Target, an orphan protein from Shewanella: MNEQQMQLTLLARLEPGCLGPDGLSHIAAFCALAQRSVQALAPGVCQWRLEPRLDKTLPELEFSIANRQLSREQADRYLELFDLEIDSLEERFHTKIAQLINQFLARQG

Starting nanobody, numbered sequentially along the chain: QVQLVESGGGLVQPGGSLRLSCAASGFTLDNYIVAWFRQAPGKEREGVSWLNLKDGSKTYVDSVKDRFTISRHNANNTVYLQMNMLKPEDTAIYYCAAIDMGPLKGSSELDLYWGQGTQVTVSS

The predicted pose of the binder on its target:
Amino acid sequence: MNEQQMQLTLLARLEPGCLGPDGLSHIAAFCALAQRSVQALAPGVCQWRLEPRLDKTLPELEFSIANRQLSREQADRYLELFDLEIDSLEERFHTKIAQLINQFLARQG
Amino acid sequence: QVQLVESGGGLVQPGGSLRLSCAASGFTLDNYIVAWFRQAPGKEREGVSWLNLKDGSKTYVDSVKDRFTISRHNANNTVYLQMNMLKPEDTAIYYCAAIDMGPLKGSSELDLYWGQGTQVTVSS
């Protein structure tokens, strides 16, 4: 078992509309770039994966450890081992995503 | 009565060794992952080492690799962390946790147990 298998994986799904009216054509590339940037959030503890939210029945955020799905409450209890809280971590994630969205839109200019 | 109890901490000089114990009572560790974490003064908790008791696999963070060894004593439901070549930066409260790798219970319950911690101080 390697260190990465014990990380909490957060799969975040982003709405294409966050990138404007042509968001659908850009969202996959944006997710790939944003995923690299957000790895700095809780490094060594969390592994972030980002994908487009193309099916609205899917949740915006899913949690797992070693490919075992966790509820939000279970993820929060796992994060307590590292003195972290899921609500605080999610807020930092959304702040970072908003910054990256603004940078993306400025480049489309 | 379910609990994990850490022991074996203490004061040691740089280069010294300590063996920490994580003893489970009220449940067996079979099919658990037993993990050691540490929290240094003024720092966030970090993982140190993990032992998957279902398949025997072991993991260490890079900063302790080749110095620390995690193991299980089969007869007494105890997991050990042997710490060699200790450095001042290893000073921390060490605690163990047991994480159930079976099917997780419903959303309101997590089979995750942890102890109260044991202090390790590495100082000249």
């Amino acid at each position: 078992m390697n260190e990465q298998q014990m990380q909490l994986t957060l799969l975040a799904r982003l709405e294409p509309g966050c990138l404007g009216p042509d968001g659908l054509s850009h969202i996959a590339a944006f997710c790939a770039l944003a995923q690299r940037s957000v790895q700095a959030l809780a490094p060594g503890v969390c592994q972030w994966r980002l994908e487009p939210r193309l099916d609205k029945t899917l949740p915006e955020l899913e949690f797992s450890i070693a490919n075992r799905q966790l509820s939000r409450e279970q993820a929060d209890r796992y994060l307590e081992l590292f003195d972290l809280e899921i609500d605080s971590l999610e807020e930092r994630f959304h702040t970072k995503i908003a910054q990256l969205i603004n940078q993306f839109l400025a480049r489309q200019g | 009565q379910v609990q994990l109890v850490e022991s074996g901490g203490g004061l040691v000089q740089p280069g010294g060794s300590l063996r920490l114990s994580c003893a489970a009572s009220g449940f067996t560790l079979d099919n658990y992952i037993v993990a050691w974490f540490r929290q240094a003064p003024g720092k966030e908790r970090e993982g140190v080492s993990w032992l998957n008791l279902k398949d025997g696999s072991k993991t260490y963070v890079d900063s302790v690799k080749d110095r620390f060894t995690i193991s299980r004593h089969n007869a007494n439901n105890t997991v050990y962390l042997q710490m060699n070549m200790l450095k001042p930066e290893d000073t921390a409260i060490y605690y163990c946790a047991a994480i159930d790798m079976g099917p997780l219970k419903g959303s309101s319950e997590l089979d995750l147990y942890w102890g109260q911690g044991t202090q390790v101080t590495v100082s000249s």

Every structure and outcome here is a computed prediction, and none comes from a measurement.

## Mutant 1

What is the call on A97L+I99Y: keep, cut, or indifferent?

Prediction: Indifferent; modelled binding is flat. The nanobody finds no reliable placement with or without these CDR3 mutations, so the starting design remains the parent sequence.

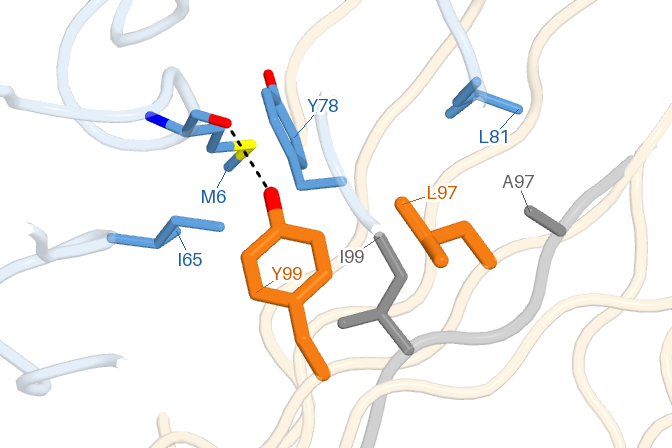
A97L+I99Y, with old side chains gray, new ones orange, and target Met6, Ile65, Tyr78 and Leu81 blue. Throughout, dashed lines are the polar contacts of just the one model drawn; a bond that most other predictions lack is treated as absent in the text.

## Mutant 2

Is G102A+P103S+S107L a stronger binder than the parent sequence?

Prediction: Yes, far stronger in the model, and it becomes the parent sequence. A defined complex appears, yet binder Ser103 only grazes target Gln74, while Ala102 and Leu107 in the same loop make no lasting contact. Replacing flexible glycine and constrained proline may reshape CDR3, but no single mutation can take the credit.

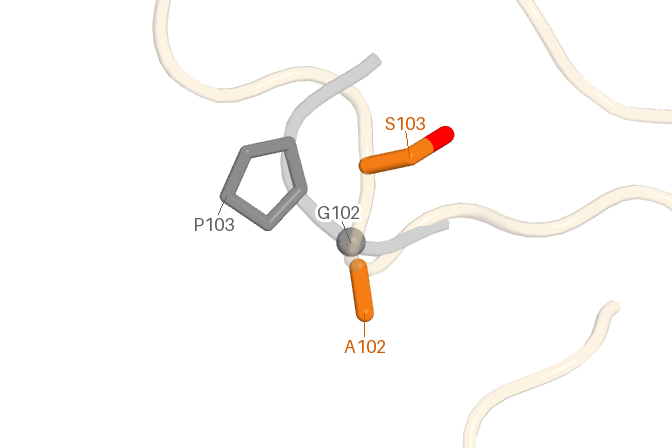
G102A+P103S, with the old binder laid onto the new pose and no target residue near enough to draw.

## Mutant 3

How does S57R+L104M+L110G rate: helps, hurts, or neutral?

Prediction: Hurts badly, leaving no credible complex. In the parent, Leu104 rests against target Arg68, Leu70 and Gln74, and Leu110 against target Gln74, Arg77 and Tyr78. Glycine removes the latter side chain entirely, a likely cost, though its effect is not isolated.

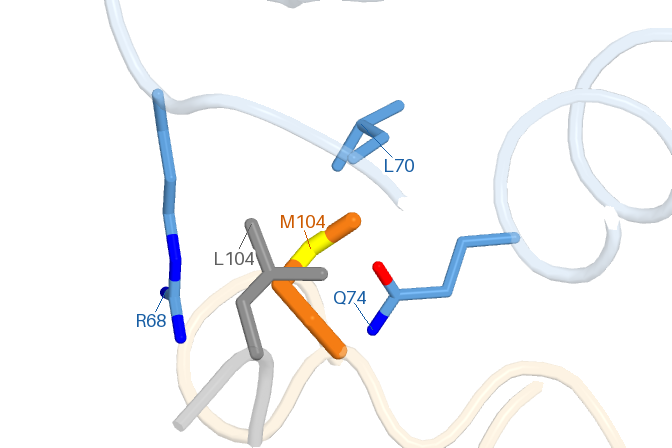
L104M beside target Arg68, Leu70 and Gln74.

## Mutant 4

Is the effect of T59L+A97L+E109S on affinity positive, negative, or null?

Prediction: Strongly negative, with no settled pose computed. Binder Thr59 normally sits against target Met6, and binder Ala97 against target Leu81. Larger leucines may crowd either spot.

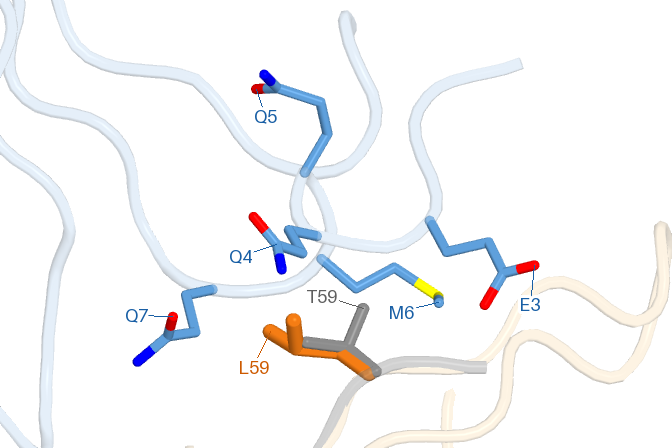
T59L laid onto the parent's pose, near target Gln4, Gln5, Met6 and Gln7.

## Mutant 5

Should K58T+E109T be considered a downgrade from the parent sequence?

Prediction: No, an upgrade, and both mutations carry forward. Binder Thr58 brushes target Gln4 and Met6, and binder Thr109 brushes target Gln74 and Arg77, as lightly as the charged residues they replace meet the target. Elsewhere, framework Arg45 gains a hydrogen bond to the backbone of target Glu80, while binder Leu104 stops packing against target Gln74. These small changes do not clearly explain the gain.

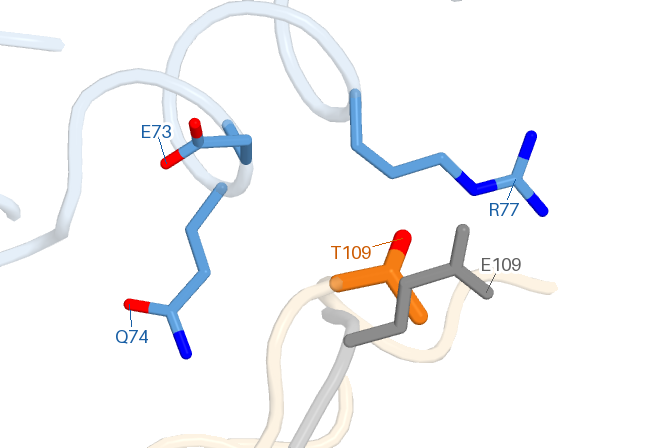
E109T beside target Glu73, Gln74 and Arg77.

## Mutant 6

Does T59I+L104N+S108Y leave binding unchanged?

Prediction: No, modelled binding drops sharply and the nanobody shifts. Isoleucine lacks the hydroxyl with which binder Thr59 bonds to the backbone of target Gln4 and Met6, and lies against target Met1, Asn2 and Glu3 instead. Binder Asn104 loses the leucine's packing, and binder Trp50 its hydrogen bond to target Tyr78. New contacts, including binder Tyr108 against target Gln69, do not compensate.

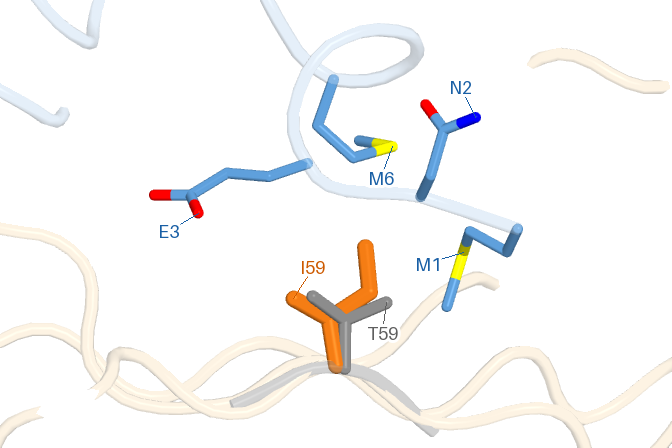
T59I near target Met1, Asn2, Glu3 and Met6, with the old binder laid onto the new pose.

## Mutant 7

Keep, cut, or indifferent: which applies to L51S+S57M+L110R?

Prediction: Cut; expected binding is much worse, and the pose becomes uncertain. Binder Leu51 and Ser57 only skim the target, whereas binder Leu110 packs against target Arg77 and Tyr78. Arginine there would put like charges together, a plausible contributor.

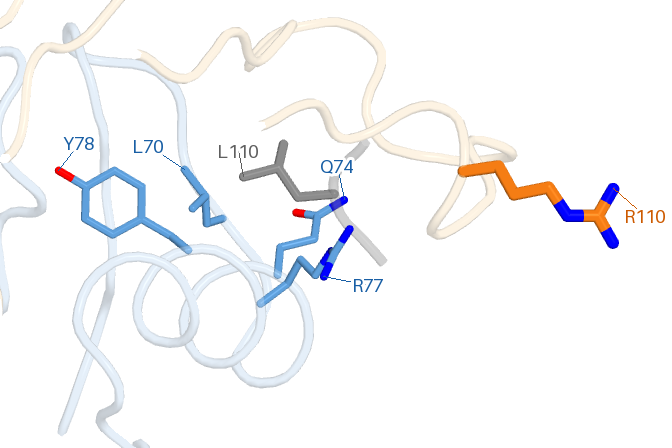
L110R laid onto the parent's pose, near target Leu70, Gln74, Arg77 and Tyr78.

## Mutant 8

Does I33W+A97W bind more strongly than the parent sequence?

Prediction: No, it is computed to be far weaker, with no dependable placement. Binder Ile33 in CDR1 already meets target Met6, and binder Ala97 meets target Leu81. At least one site probably lacks room for tryptophan.

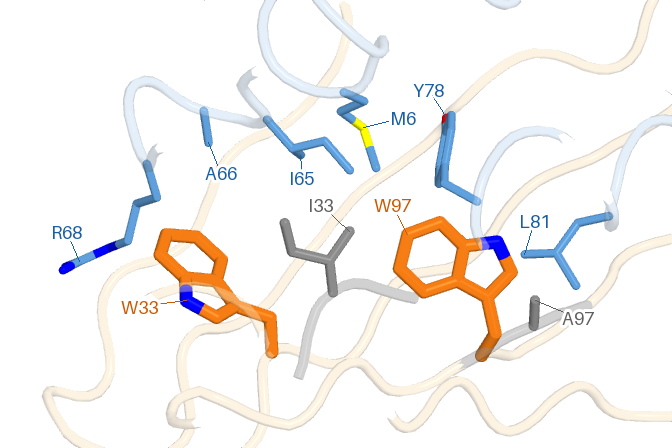
I33W+A97W with target Met6, Ile65, Tyr78 and Leu81.

## Mutant 9

Does L107N+L112F help, hurt, or come out neutral?

Prediction: Neutral, so the parent sequence stays. Binder Phe112 covers target Arg77 and Leu81 as leucine does, suggesting that either hydrophobic side chain serves. Binder position 107 loses its backbone hydrogen bond to target Gln74, while binder Ile99 gains packing against target Leu81.

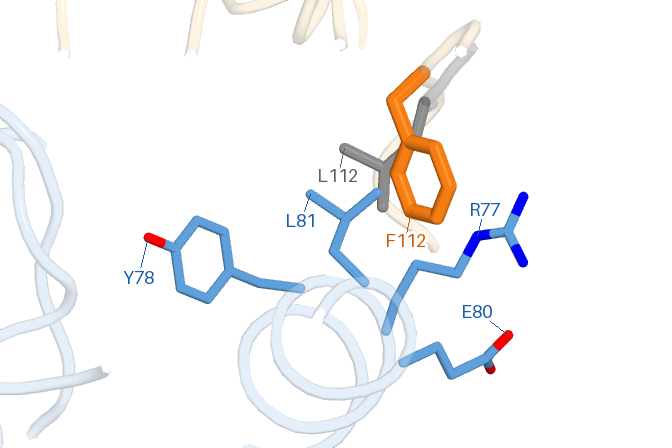
L112F beside target Arg77, Tyr78, Glu80 and Leu81.

## Mutant 10

Is the effect of N52S+L104K+L112S on affinity positive, negative, or null?

Prediction: Very negative; the model no longer settles on a complex. Binder Asn52 had a hydrogen bond to target Gln4, and both leucines supplied nonpolar packing. Lysine at 104 would approach the target's positive Arg68, and serine at 112 is probably too small and polar to cover target Leu81.

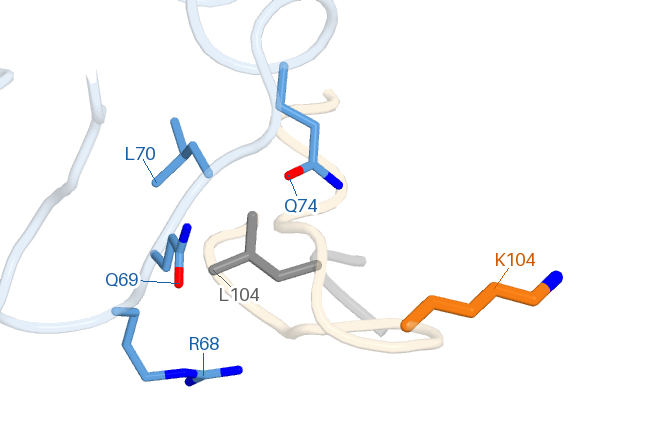
L104K laid onto the parent's pose, near target Arg68, Leu70 and Gln74.

## Mutant 11

Would S103R+L104I+L112Y count as a downgrade?

Prediction: Yes, a large one, without a trustworthy pose. Binder Ser103 is peripheral, but the replaced leucines lie against target Leu70 and Leu81, respectively. Isoleucine's different branching, tyrosine's hydroxyl or arginine's charge could each be responsible.

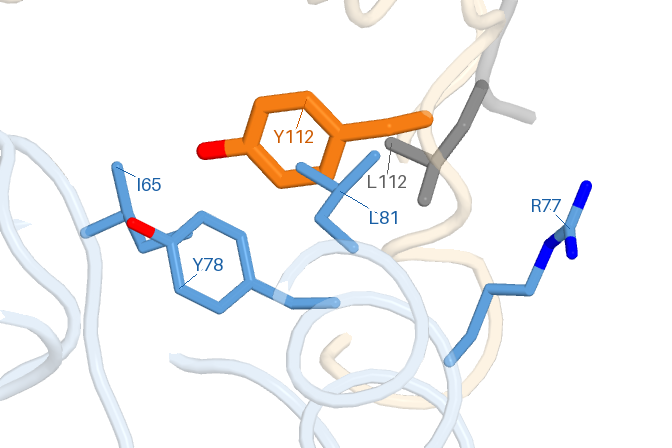
L112Y laid onto the parent's pose, near target Ile65, Arg77, Tyr78 and Leu81.

## Mutant 12

Is binding unchanged by W50Q+T109N?

Prediction: No, computed binding falls steeply and no clear pose remains. Binder Trp50 lies against target Met6 and Gln7 and hydrogen-bonds to target Tyr78. Since binder Thr109 makes only glancing contact, losing the aromatic ring is the likelier cause.

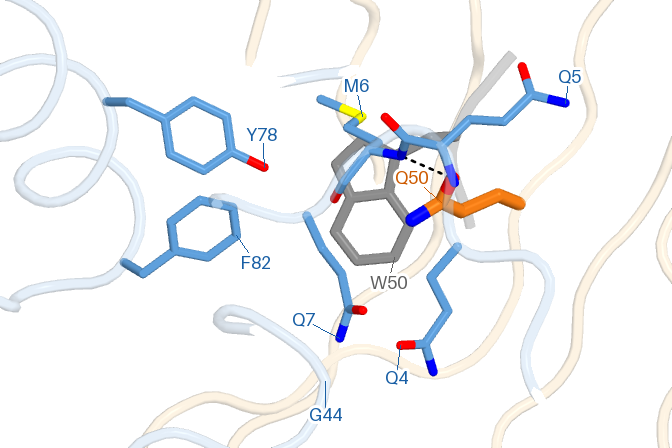
W50Q among target Met6, Gln7, Gly44, Tyr78 and Phe82.

## Mutant 13

What is the verdict on W50V+S57Q: keep, cut, or indifferent?

Prediction: Cut; modelled binding worsens greatly, leaving the placement unresolved. Valine at binder position 50 is hydrophobic, but offers neither a broad face for target Met6 nor a hydrogen bond for target Tyr78. Glutamine at the lightly engaged position 57 may also contribute.

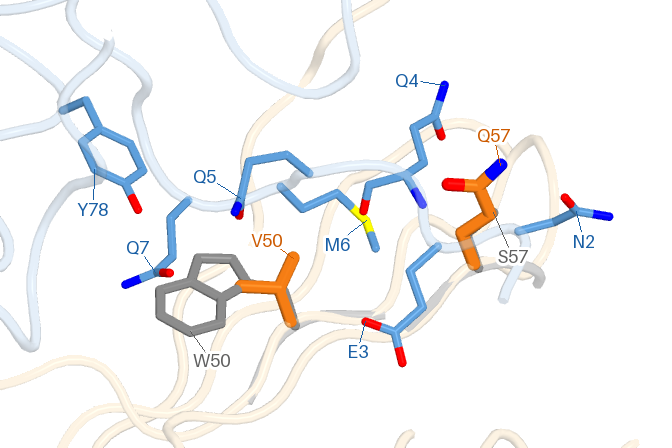
W50V+S57Q laid onto the parent's pose, near target Gln4, Met6, Gln7 and Tyr78.

## Mutant 14

Is N52Y+D55N+L107S a stronger binder than the parent sequence?

Prediction: Yes, it is expected to be stronger, and it becomes the parent sequence. Binder Tyr52 gives up asparagine's hydrogen bond to target Gln4 but extends its packing from target Met6 to Ala66. Binder Asn55 now bonds to that Gln4, so the two CDR2 mutations may complement each other.

Binder Thr59 also gains a hydrogen bond to target Gln5, and binder Ile99 packs against target Leu81. The hydrogen bonds from binder position 107 to target Gln74 and from binder Arg45 to target Glu80 are lost.

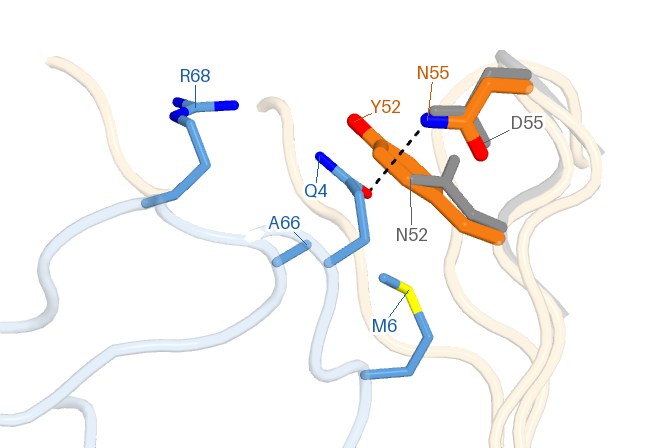
N52Y+D55N beside target Gln4, Met6, Ala66 and Arg68.

## Mutant 15

How does W50Y+S57T rate: helps, hurts, or neutral?

Prediction: Neutral, and it is not carried forward. Binder Tyr50 keeps the packing against target Met6 and Gln7 and the hydrogen bond to target Tyr78, suggesting that a ring with a polar group is what matters. Binder Thr57 still meets target Met6. Binder Thr59 loses its hydrogen bonds, perhaps offset by gains such as binder Val61 against target Gly44.

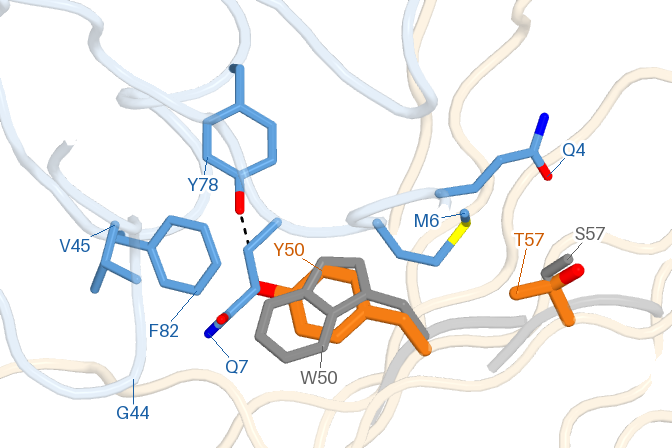
W50Y+S57T with target Gln4, Met6, Gln7, Gly44 and Tyr78.

## Mutant 16

Does W50E+S108R have a positive, negative, or null effect on affinity?

Prediction: Strongly negative in the model, with no convincing complex. Binder Ser108 scarcely reaches target Glu73, so suspicion falls on position 50, where a charge replaces the ring against target Met6.

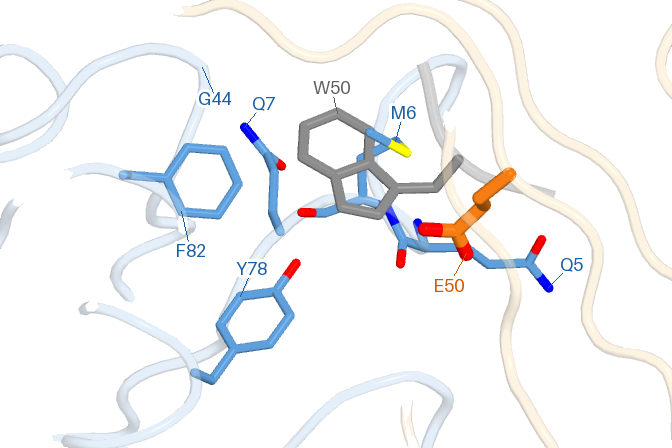
W50E among target Met6, Gln7, Tyr78 and Phe82.

## Mutant 17

Should Y52V+L110I be regarded as a downgrade?

Prediction: Yes, a severe one, and the pose is no longer well defined. Valine may fall short of the tyrosine's reach to target Ala66. Isoleucine branches nearer the backbone than leucine and may fit poorly against target Gln74, Arg77 and Tyr78. The two effects cannot be separated.

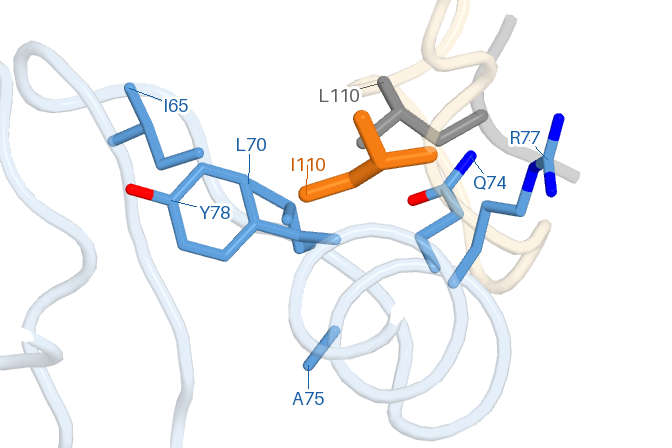
L110I laid onto the parent's pose, near target Leu70, Gln74, Arg77 and Tyr78.

## Mutant 18

Does T59V+L110Y leave binding unchanged?

Prediction: No, expected binding goes far down, without a reliable placement. Valine matches the shape of binder Thr59 but cannot make its hydrogen bonds to target Gln5 and the Met6 backbone. Tyrosine may be too bulky for the place binder Leu110 occupies against the target helix.

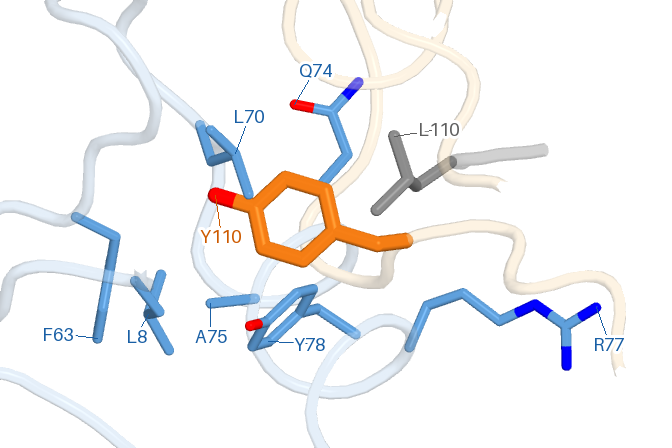
L110Y laid onto the parent's pose, near target Phe63, Leu70, Gln74, Arg77 and Tyr78.

## Mutant 19

What is the call on W50E+L104Q+L110W: keep, cut, or indifferent?

Prediction: Cut; computed binding is far worse, and no definite complex emerges. Polar side chains replace those packing against target Met6 and Leu70, while a large ring replaces the leucine beside target Tyr78. Any of these could disrupt the fit.

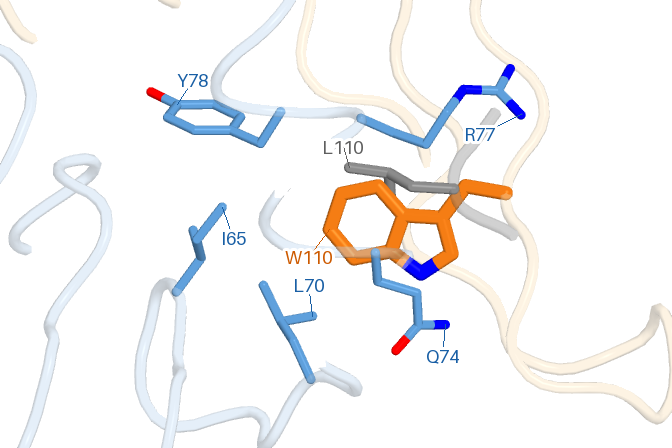
L110W beside target Ile65, Leu70, Gln74, Arg77 and Tyr78.

## Which design comes out best?

Mutant 14 is predicted to bind far better than the start. It carries N52Y+D55N+K58T+G102A+P103S+E109T, with position 107 back to its original serine.

Final sequence: QVQLVESGGGLVQPGGSLRLSCAASGFTLDNYIVAWFRQAPGKEREGVSWLYLKNGSTTYVDSVKDRFTISRHNANNTVYLQMNMLKPEDTAIYYCAAIDMASLKGSSTLDLYWGQGTQVTVSS

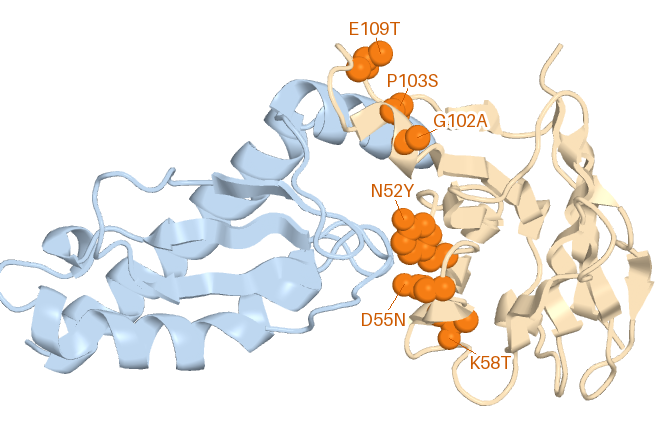
The final complex, with the target pale blue, the binder pale orange, and side chains that differ from the start as orange spheres.

## What does this target want from a binder?

The predictions favor a CDR2 that surrounds target Met6 and hydrogen-bonds to nearby polar groups. That means tryptophan or tyrosine at binder position 50, bonding to target Tyr78, supported by binder Tyr52, Asn55 and Thr59.

In CDR3, they favor leucine at 104 against target Arg68 and Leu70, leucine at 110 against the helix bearing target Gln74, Arg77 and Tyr78, and leucine or phenylalanine at 112. Binder Phe37, Ala97, Ile99, Leu112 and Trp114 cluster around target Leu81. The framework adds a salt bridge from binder Glu44 to target Arg92 and a backbone hydrogen bond from binder Gly47 to target Gly44.

The predictions disfavor nonaromatic residues at binder position 50, losing the hydroxyl at 59, adding bulk at 97, and replacing Leu104 or Leu110, even with similar side chains. Each preference is an inference, since every mutant changes several positions together.